User: A phenylalanine stands out on a helical face of my target, a DinB-like domain-containing protein from Deinococcus.

Target: MPEELAHYRSRGARALVLLHEQQLRQCVEAVKQAKAQGISLPITAEEHYQSLDVLLHHILRSARIYLLRICQNLKLPTPEIGPVPDIGNLPTQTDQYLDDLLARWRLPLAAVTDAQMEPDPELYFAGMPYWVDAMLEHAVMHPVRHEFQLRELMRQG

Starting 63-residue minibinder: RFEYLIQYLAYFISRNIKDKKDYEEAMKLVDEIEKIIKFFFGDDSSLESIQIVRKYVELYFDE

Folding the sequences together gives this model.
Amino acid sequence: MPEELAHYRSRGARALVLLHEQQLRQCVEAVKQAKAQGISLPITAEEHYQSLDVLLHHILRSARIYLLRICQNLKLPTPEIGPVPDIGNLPTQTDQYLDDLLARWRLPLAAVTDAQMEPDPELYFAGMPYWVDAMLEHAVMHPVRHEFQLRELMRQG
Amino acid sequence: RFEYLIQYLAYFISRNIKDKKDYEEAMKLVDEIEKIIKFFFGDDSSLESIQIVRKYVELYFDE
Repeated sequence: MPEELAHYRSRGARALVLLHEQQLRQCVEAVKQAKAQGISLPITAEEHYQSLDVLLHHILRSARIYLLRICQNLKLPTPEIGPVPDIGNLPTQTDQYLDDLLARWRLPLAAVTDAQMEPDPELYFAGMPYWVDAMLEHAVMHPVRHEFQLRELMRQG
Repeated sequence: RFEYLIQYLAYFISRNIKDKKDYEEAMKLVDEIEKIIKFFFGDDSSLESIQIVRKYVELYFDE
């Protein structure tokens, strides 16, 4: 158990923060493997599929935005997470940025209670669940979805 | 809508794990849900979400 997480008041929040870290690292590794294999993304209308570096930028940016929005929703101080490096700098800066991002991810949610993790019918945004547990689960599943798509492409070719 | 189904299954299982006494009981629930998914949907990509839920159970009960 990382030391920063040992003091979490909610085991659910602690588990989701750790799971997010593991899945985001695994997804970033899948992008690196796809690049090493020379995988071309399909030409589609989806903007994030323009190149593997554009996809990587999107993945890292989403992870940052999820934490910023969770903290905003909880009225916690904004985490000091810098913007994702420009796409041209990702080959050299991704590993350090990812380490910094995930270190920041461990910090703000330690005082979240199990009660705060429960569904709140007043916390819906645009028809989507917006309470803390729902947002954390979305943050975890976002890199999982992208990794599954990348692994499928790598399997095919 | 398989993407949304995967998301909803992960969400449903994680919400129910809080009520289990320990790792063994929580994992039994996951095993039962997996059997139901395999029966109705077969062995396919929806099982990826089950593996994520198993990891969540491990982390939830980790000391």

Expert: All structures and binding outcomes here are computed predictions, not measurements. Each step is compared with the baseline, the best design so far. Substituted residues are the binder's, and their contact partners are the target's.

User: Is binding better or worse with asparagine in place of Ser45, isoleucine in place of Leu47, lysine in place of Glu48 and phenylalanine in place of Tyr60? In helix 3, Ser45 and Glu48 touch target Phe148, Leu47 has no steady partner, and Tyr60 meets Arg11 and Gly12.

Expert: Neither; predicted binding is about the same, so the baseline stays. Those contacts persist, and Phe60 adds a backbone hydrogen bond to Arg11. Keeping the ring probably preserves the fit.

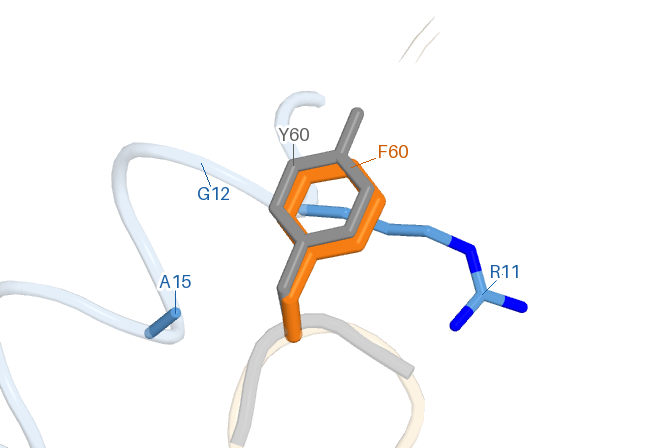
Phenylalanine (orange) in place of Tyr60 (gray), with target Arg11, Gly12 and Ala15 (blue). Dashes in these pictures mark polar contacts in a single prediction; the text goes by what most predictions agree on, which may be fewer bonds.

User: Briefly, what about tyrosine in place of Arg15, lysine in place of Glu48, glutamate in place of Lys55 and phenylalanine in place of Tyr56? Arg15, in helix 1, touches target Pro119; Glu48 meets Phe148, Lys55 meets Leu19, and Tyr56 covers Ala15 and Leu16.

Expert: They greatly impair predicted binding. The binder has no reliable placement, so contacts cannot explain why.

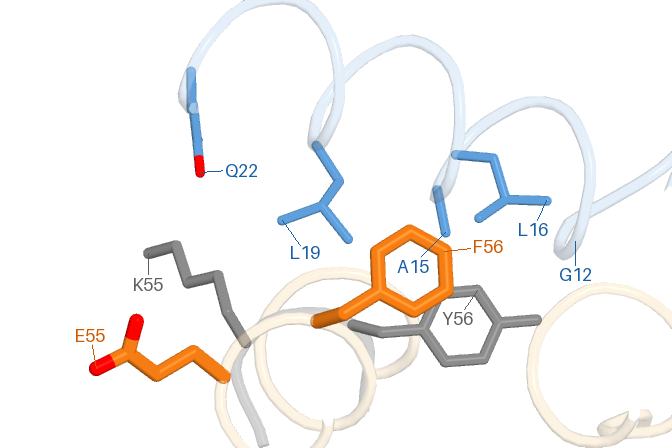
Binder Phe56 and Glu55 overlaid on the baseline pose, near target Ala15 and Leu19.

User: Tighter, looser or the same with leucine in place of Ile6, glutamate in place of Gln7, tryptophan in place of Tyr56 and histidine in place of Leu59? Gln7 rests on target Met141, which Ile6 grazes; Tyr56 and Leu59 together cover Ala15, Leu16, Leu18 and Leu19.

Expert: Much looser, as modelled, with no dependable pose. That nonpolar patch may suit neither bulky tryptophan nor polar histidine.

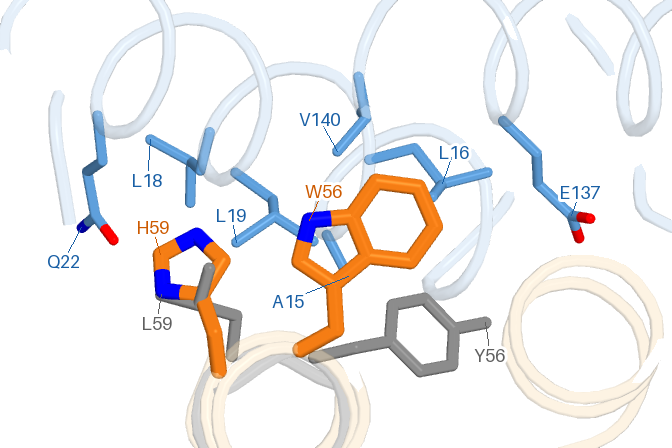
Binder His59 and Trp56 overlaid on the baseline pose, near target Leu16 and Leu19.

User: Does alanine in place of Arg15, with valine in place of Ile52, hurt? Arg15 touches target Pro119, while Ile52 nestles among Leu19, Gln23 and Val144.

Expert: Yes, predicted binding suffers badly, and placement is uncertain. Both side chains shrink, possibly leaving gaps.

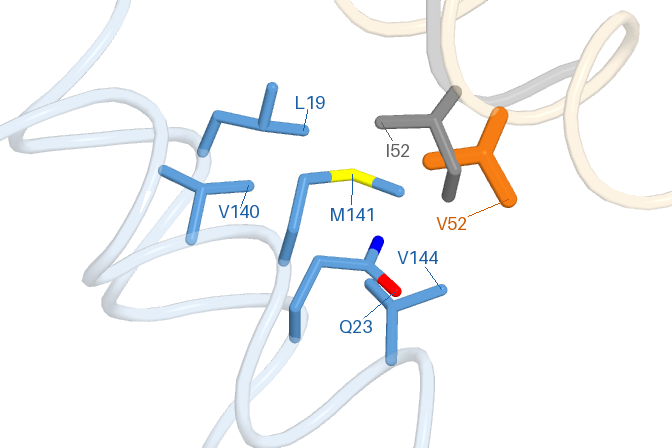
Binder Val52 overlaid on the baseline pose, near target Leu19 and Val144.

User: Does binding tighten with leucine in place of Ile6, histidine in place of Tyr11, and tryptophan in place of both Tyr56 and Tyr60? Tyr11 hydrogen-bonds to target Trp131 and touches Ala134 and Glu137; the others lie by Met141, Leu16 and Gly12, respectively.

Expert: No, it is predicted to be far weaker, without a settled pose. The tryptophans might crowd the target helix.

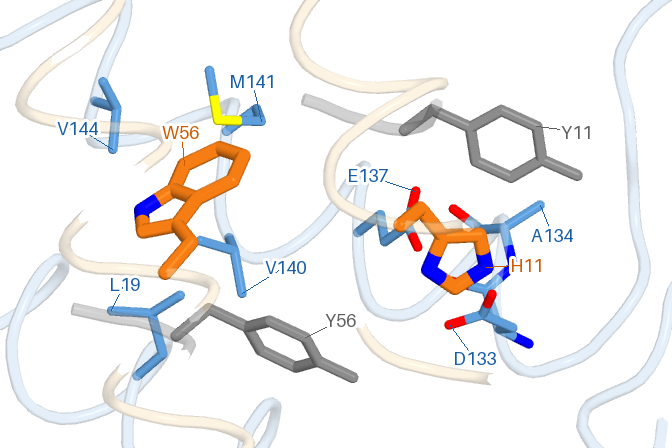
Binder His11 and Trp56 overlaid on the baseline pose, near target Glu137 and Leu19.

User: Better or worse with aspartate in place of Glu3 and tyrosine in place of Phe61? Glu3 forms a salt bridge with target Arg145, and Phe61 brushes Arg11.

Expert: Worse; computed binding drops sharply, and the contacts are unresolved. Aspartate keeps the charge but may lack the reach.

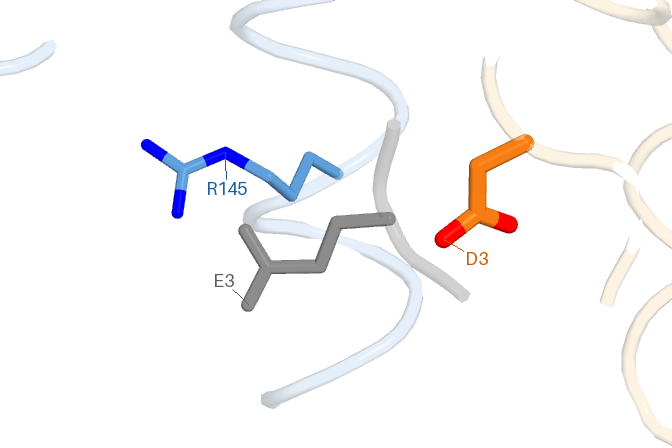
Binder Asp3 overlaid on the baseline pose, near target Arg145.

User: What about glutamine in place of Tyr11, asparagine in place of Arg15, and methionine in place of both Leu59 and Tyr60? Their respective target partners include Trp131, Pro119, Leu18 and Gly12.

Expert: That impairs predicted binding and leaves no trustworthy pose. Flexible chains may pack less well than the rings they replace.

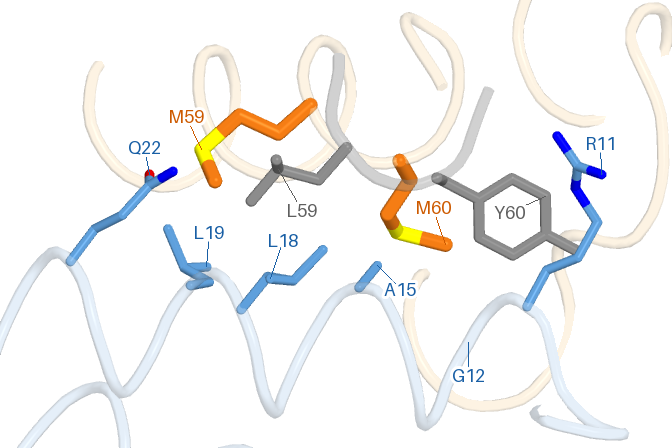
Binder Met59 and Met60 overlaid on the baseline pose, near target Gly12 and Leu18.

User: Your verdict on phenylalanine in place of Ile52 and tryptophan in place of Tyr60? Ile52 lies between target Leu19 and Val144, and Tyr60 against Arg11 and Gly12.

Expert: Far looser in the prediction, with no clear docking. Either larger side chain could be too bulky.

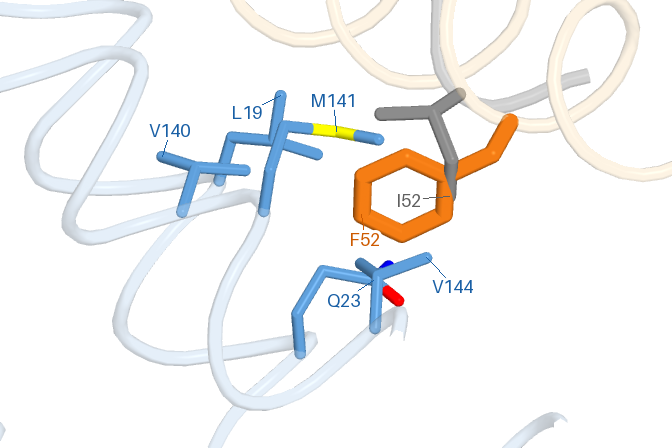
Binder Phe52 overlaid on the baseline pose, near target Leu19 and Val144.

User: Does aspartate in place of Glu3, with glutamine in place of Tyr60, hurt? Glu3 pairs with target Arg145, and Tyr60 covers Arg11 and Gly12.

Expert: Yes, it severely hurts modelled binding, and the pose is unclear. Both variants with Asp3 fare poorly, but neither isolates it.

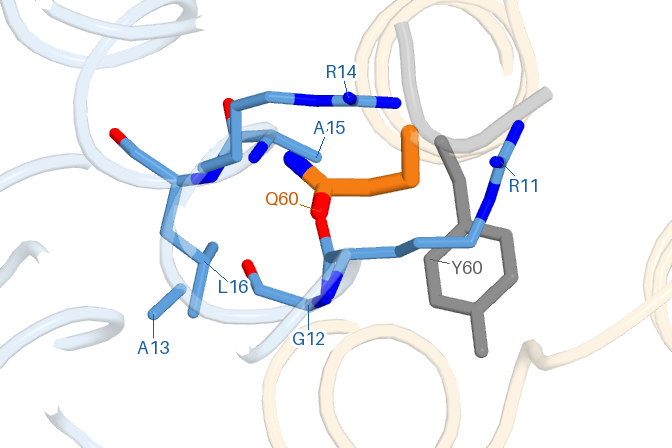
Binder Gln60 overlaid on the baseline pose, near target Arg11 and Gly12.

User: Is binding tighter with isoleucine in place of Tyr11 and asparagine in place of Lys55? Tyr11 hydrogen-bonds to target Trp131, and Lys55 leans on Leu19.

Expert: No, expected binding is weaker, with uncertain placement. Isoleucine lacks a hydroxyl, and asparagine lacks lysine's long hydrocarbon stem; either might matter.

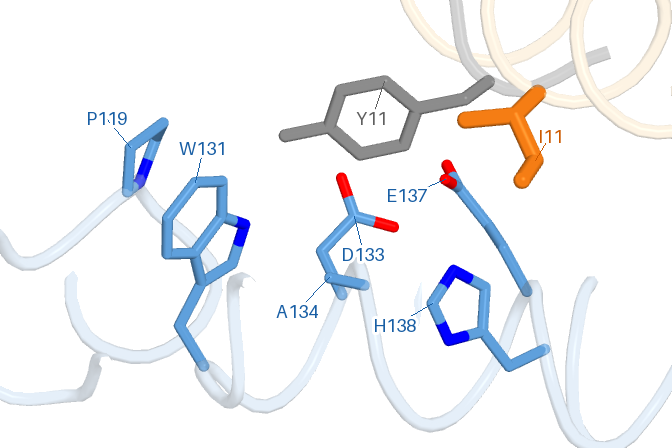
Isoleucine in place of Tyr11, near target Trp131 and Glu137.

User: Better or worse with leucine in place of Ile6, glutamine in place of Ala10, glutamate in place of Asp44 and leucine in place of Asp62? Ile6 grazes target Met141, Ala10 and Asp44 lack steady partners, and Asp62, in the tail, makes a backbone hydrogen bond to Arg14.

Expert: Better; predicted binding improves, and all four substitutions enter the baseline. Gln10 reaches Met141, while Glu44 touches Phe148 and forms a salt bridge with Arg155. Leu62 keeps the backbone bond and meets Met1; Leu6 has no steady contact. Binder Tyr60 gains Ala15, though binder Glu63 loses its bridge to Arg11. Longer reach and added nonpolar contact plausibly help, but the credit cannot be divided.

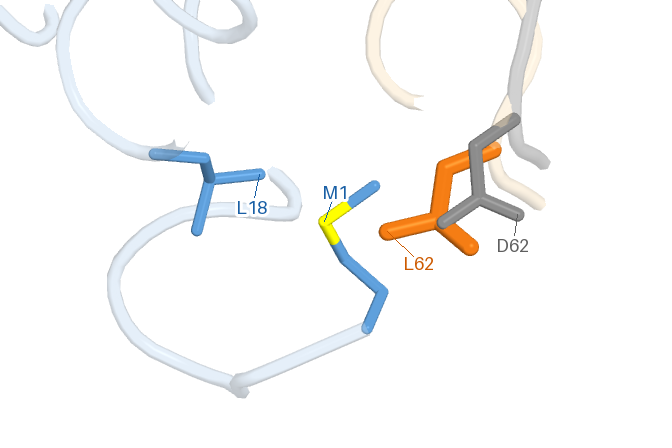
Leucine in place of Asp62, near target Met1 and Leu18.

User: Briefly, alanine in place of Gln7, glutamate in place of Lys55, methionine in place of Tyr60 and proline in place of Phe61? Gln7 now skims target Glu137 and His138, Lys55 touches Leu19 and hydrogen-bonds to Gln26, Tyr60 covers Arg11, Gly12 and Ala15, and Phe61 grazes Arg11.

Expert: They strongly impair computed binding, leaving no credible pose. Proline may distort the end of helix 3.

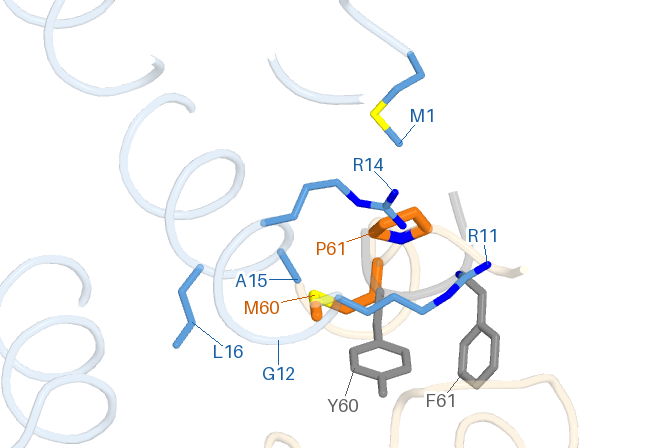
Binder Met60 and Pro61 overlaid on the baseline pose, near target Arg11 and Ala15.

User: Tighter, looser or the same with tyrosine in place of Ser14, asparagine in place of Glu44, lysine in place of Leu59 and methionine in place of Glu63? Ser14 hydrogen-bonds to target Glu137, Glu44 pairs with Arg155, Leu59 covers Leu18 and Leu19, and Glu63 brushes Met1.

Expert: Much looser, as predicted, with unresolved contacts. Losing a salt bridge and putting charge against leucines could both contribute.

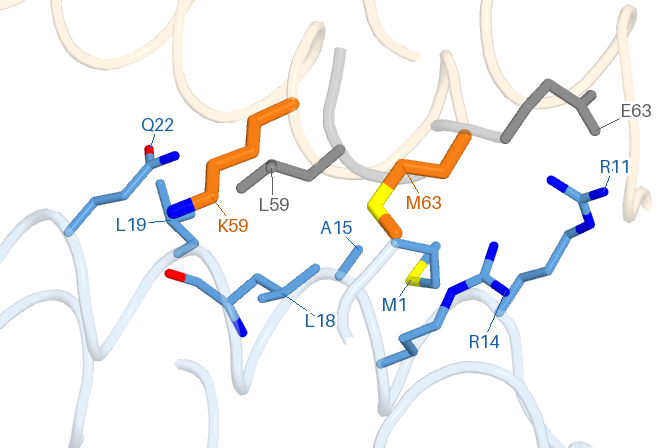
Binder Lys59 and Met63 overlaid on the baseline pose, near target Leu18 and Met1.

User: Does it hurt to put serine in place of Gln10, tyrosine in place of Arg15, phenylalanine in place of Leu59 and leucine in place of Tyr60? Gln10 touches target Met141, Arg15 pairs with Glu118, and the other two flank Ala15.

Expert: Yes, predicted binding falls steeply. Without a reliable pose, the cause stays open.

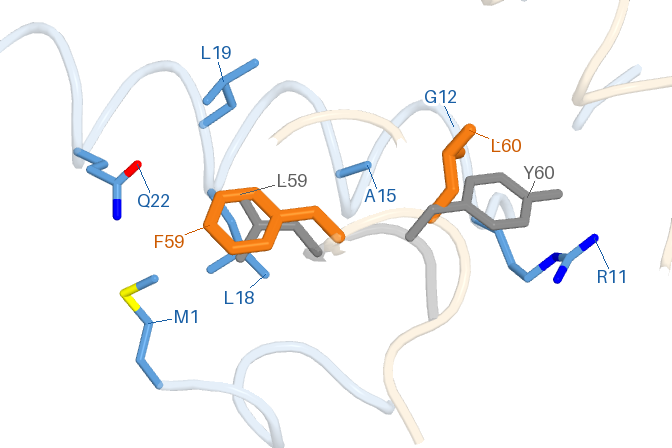
Binder substitutions Phe59 and Leu60, near target Arg11, Ala15 and Leu19.

User: Is binding tighter with asparagine in place of Ser45 and tyrosine in place of Leu59? Ser45 touches target Phe148; Leu59 meets Ala15, Leu18, Leu19 and Gln22.

Expert: No, modelled binding is weaker. Packing largely persists, and Asn45 and Tyr59 add hydrogen bonds to Arg155 and Gln22, respectively. Binder Lys18 gains a salt bridge to Asp133, while binder Arg15 loses its own to Glu118. These contacts don't explain the decline, though leucine may simply fit better.

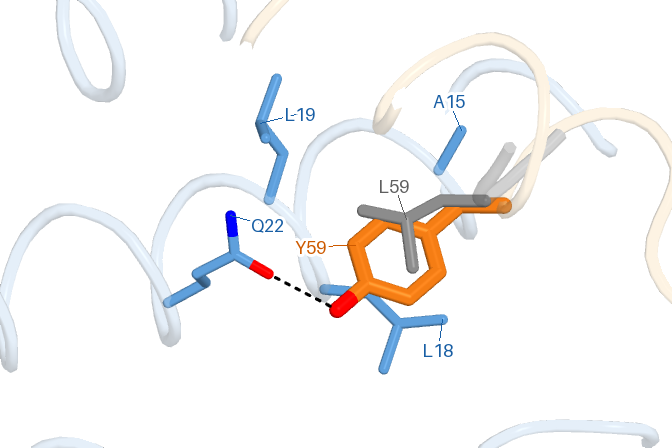
Tyrosine in place of Leu59, near target Leu18, Leu19 and Gln22.

User: Better or worse with methionine in place of Tyr4, histidine in place of Tyr56, phenylalanine in place of Leu59 and aspartate in place of Glu63? Tyr4 lacks a steady partner, Tyr56 and Leu59 share target Ala15 and Leu19, and Glu63 skims Met1.

Expert: Far worse in the prediction, with no secure placement. Disturbed packing on the leucine patch is a possible cause.

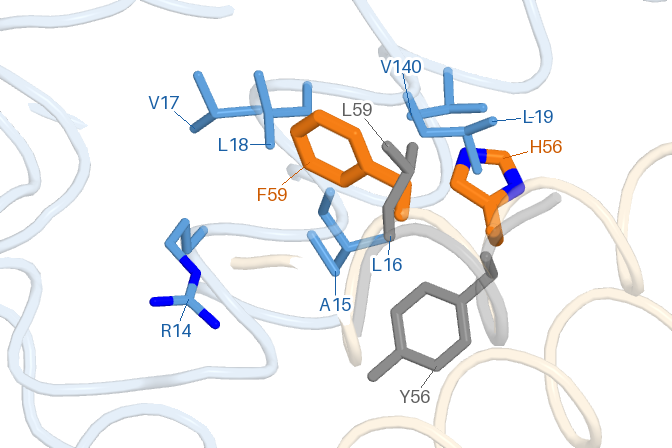
Binder Phe59 and His56 overlaid on the baseline pose, near target Ala15 and Leu19.

User: Briefly, asparagine in place of both Phe2 and Ser45? Phe2, in helix 1, has no steady partner, and Ser45 touches target Phe148.

Expert: That greatly improves predicted binding, and both join the baseline. Asn2 makes no steady contact, and Asn45 stays on Phe148. Binder Gln7, Gln10 and Glu44 gain packing against Met141, Glu137 and Arg155, respectively, while binder Tyr11 loses its packing on Trp131. The helices may seat better, but neither substitution is isolated, and earlier combinations with Asn45 show no gain.

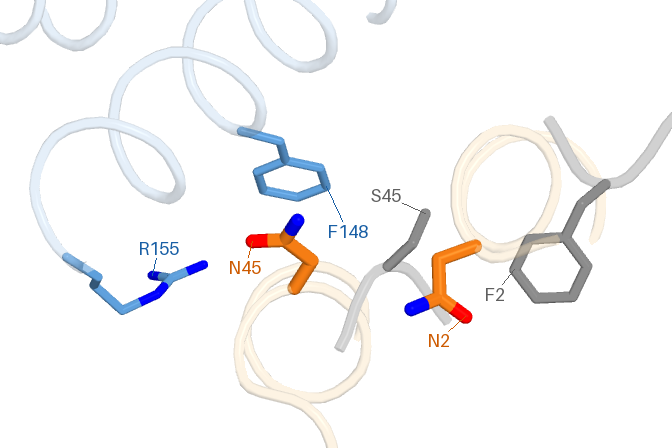
Asparagine in place of Ser45 and Phe2, with target Phe148 and Arg155.

User: Your verdict on arginine in place of Ile17 and phenylalanine in place of Tyr56? Ile17, in helix 1, has no steady partner; Tyr56 covers target Ala15, Leu16 and Leu19.

Expert: Much looser, as computed. Phe56 keeps those contacts and Arg17 grazes Arg11, but the binder shifts. Its Leu6 trades Val144 for Glu137, its Gln7 leaves Met141, and its Ser14 loses the hydrogen bond to Glu137. Displacement of helix 1 may be responsible.

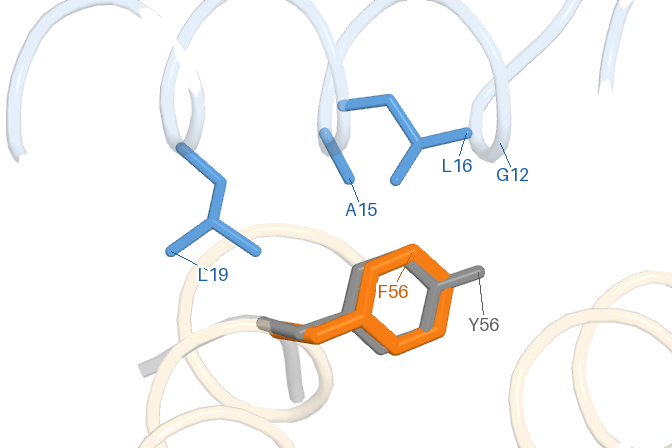
Phenylalanine in place of Tyr56, near target Ala15, Leu16 and Leu19.

User: Does it hurt to put lysine in place of Glu44, proline in place of Asn45, leucine in place of Ile52 and glutamate in place of Lys55? Glu44 pairs with target Arg155, Asn45 and Ile52 touch Phe148, and Ile52 and Lys55 share Leu19.

Expert: Yes, predicted binding drops greatly. Lys44 sits near the likewise positive Arg155, and Pro45 loses Phe148. Leu52 and Glu55 still touch Leu19, and Glu55 hydrogen-bonds to Gln22, but the binder moves, losing helix 1 contacts with Val144 and Met141. Charge repulsion probably contributes.

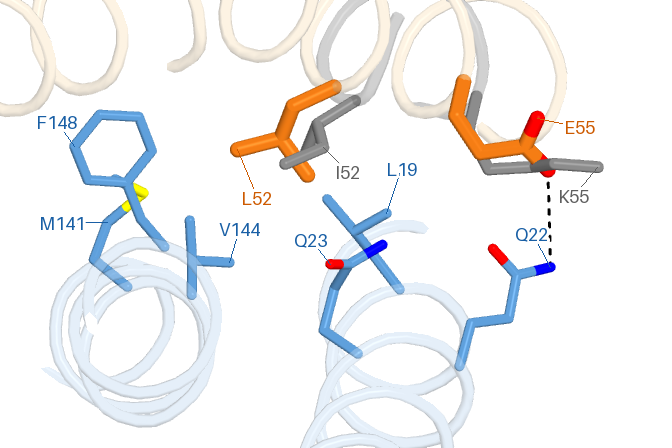
Binder substitutions Leu52 and Glu55, near target Leu19, Gln22 and Val144.

User: Which design is best overall?

Expert: The one carrying Asn2, Leu6, Gln10, Glu44, Asn45 and Leu62. Its interface is confidently modelled, and its predicted binding is far better than the starting design's.

Final sequence: RNEYLLQYLQYFISRNIKDKKDYEEAMKLVDEIEKIIKFFFGDENSLESIQIVRKYVELYFLE

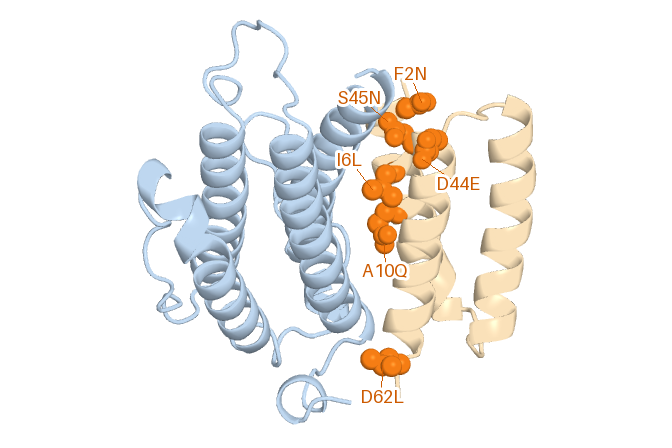
The final complex, with the target pale blue, the binder pale orange and changed side chains as orange spheres.

User: What does this target want from a binder?

Expert: The predictions favor a closely fitted nonpolar face on helix 3: aliphatic Ile52 and Leu59 and aromatic Tyr56 and Tyr60, along the target helix bearing Ala15 and Leu19. At one end, they favor acidic Glu44 facing target Arg155, with Asn45 and Glu48 against Phe148; at the other, nonpolar Leu62 beside target Met1. On helix 1, Leu6 and Gln7 cover target Met141, while polar Gln10 and Ser14 engage Glu137.

They disfavor variants that reshape binder positions 52, 56 or 59, remove the ring at 60, shorten Glu3, reverse the charge at 44 or 55, or put proline in helix 3. Every step combines substitutions, so each of these preferences remains an inference.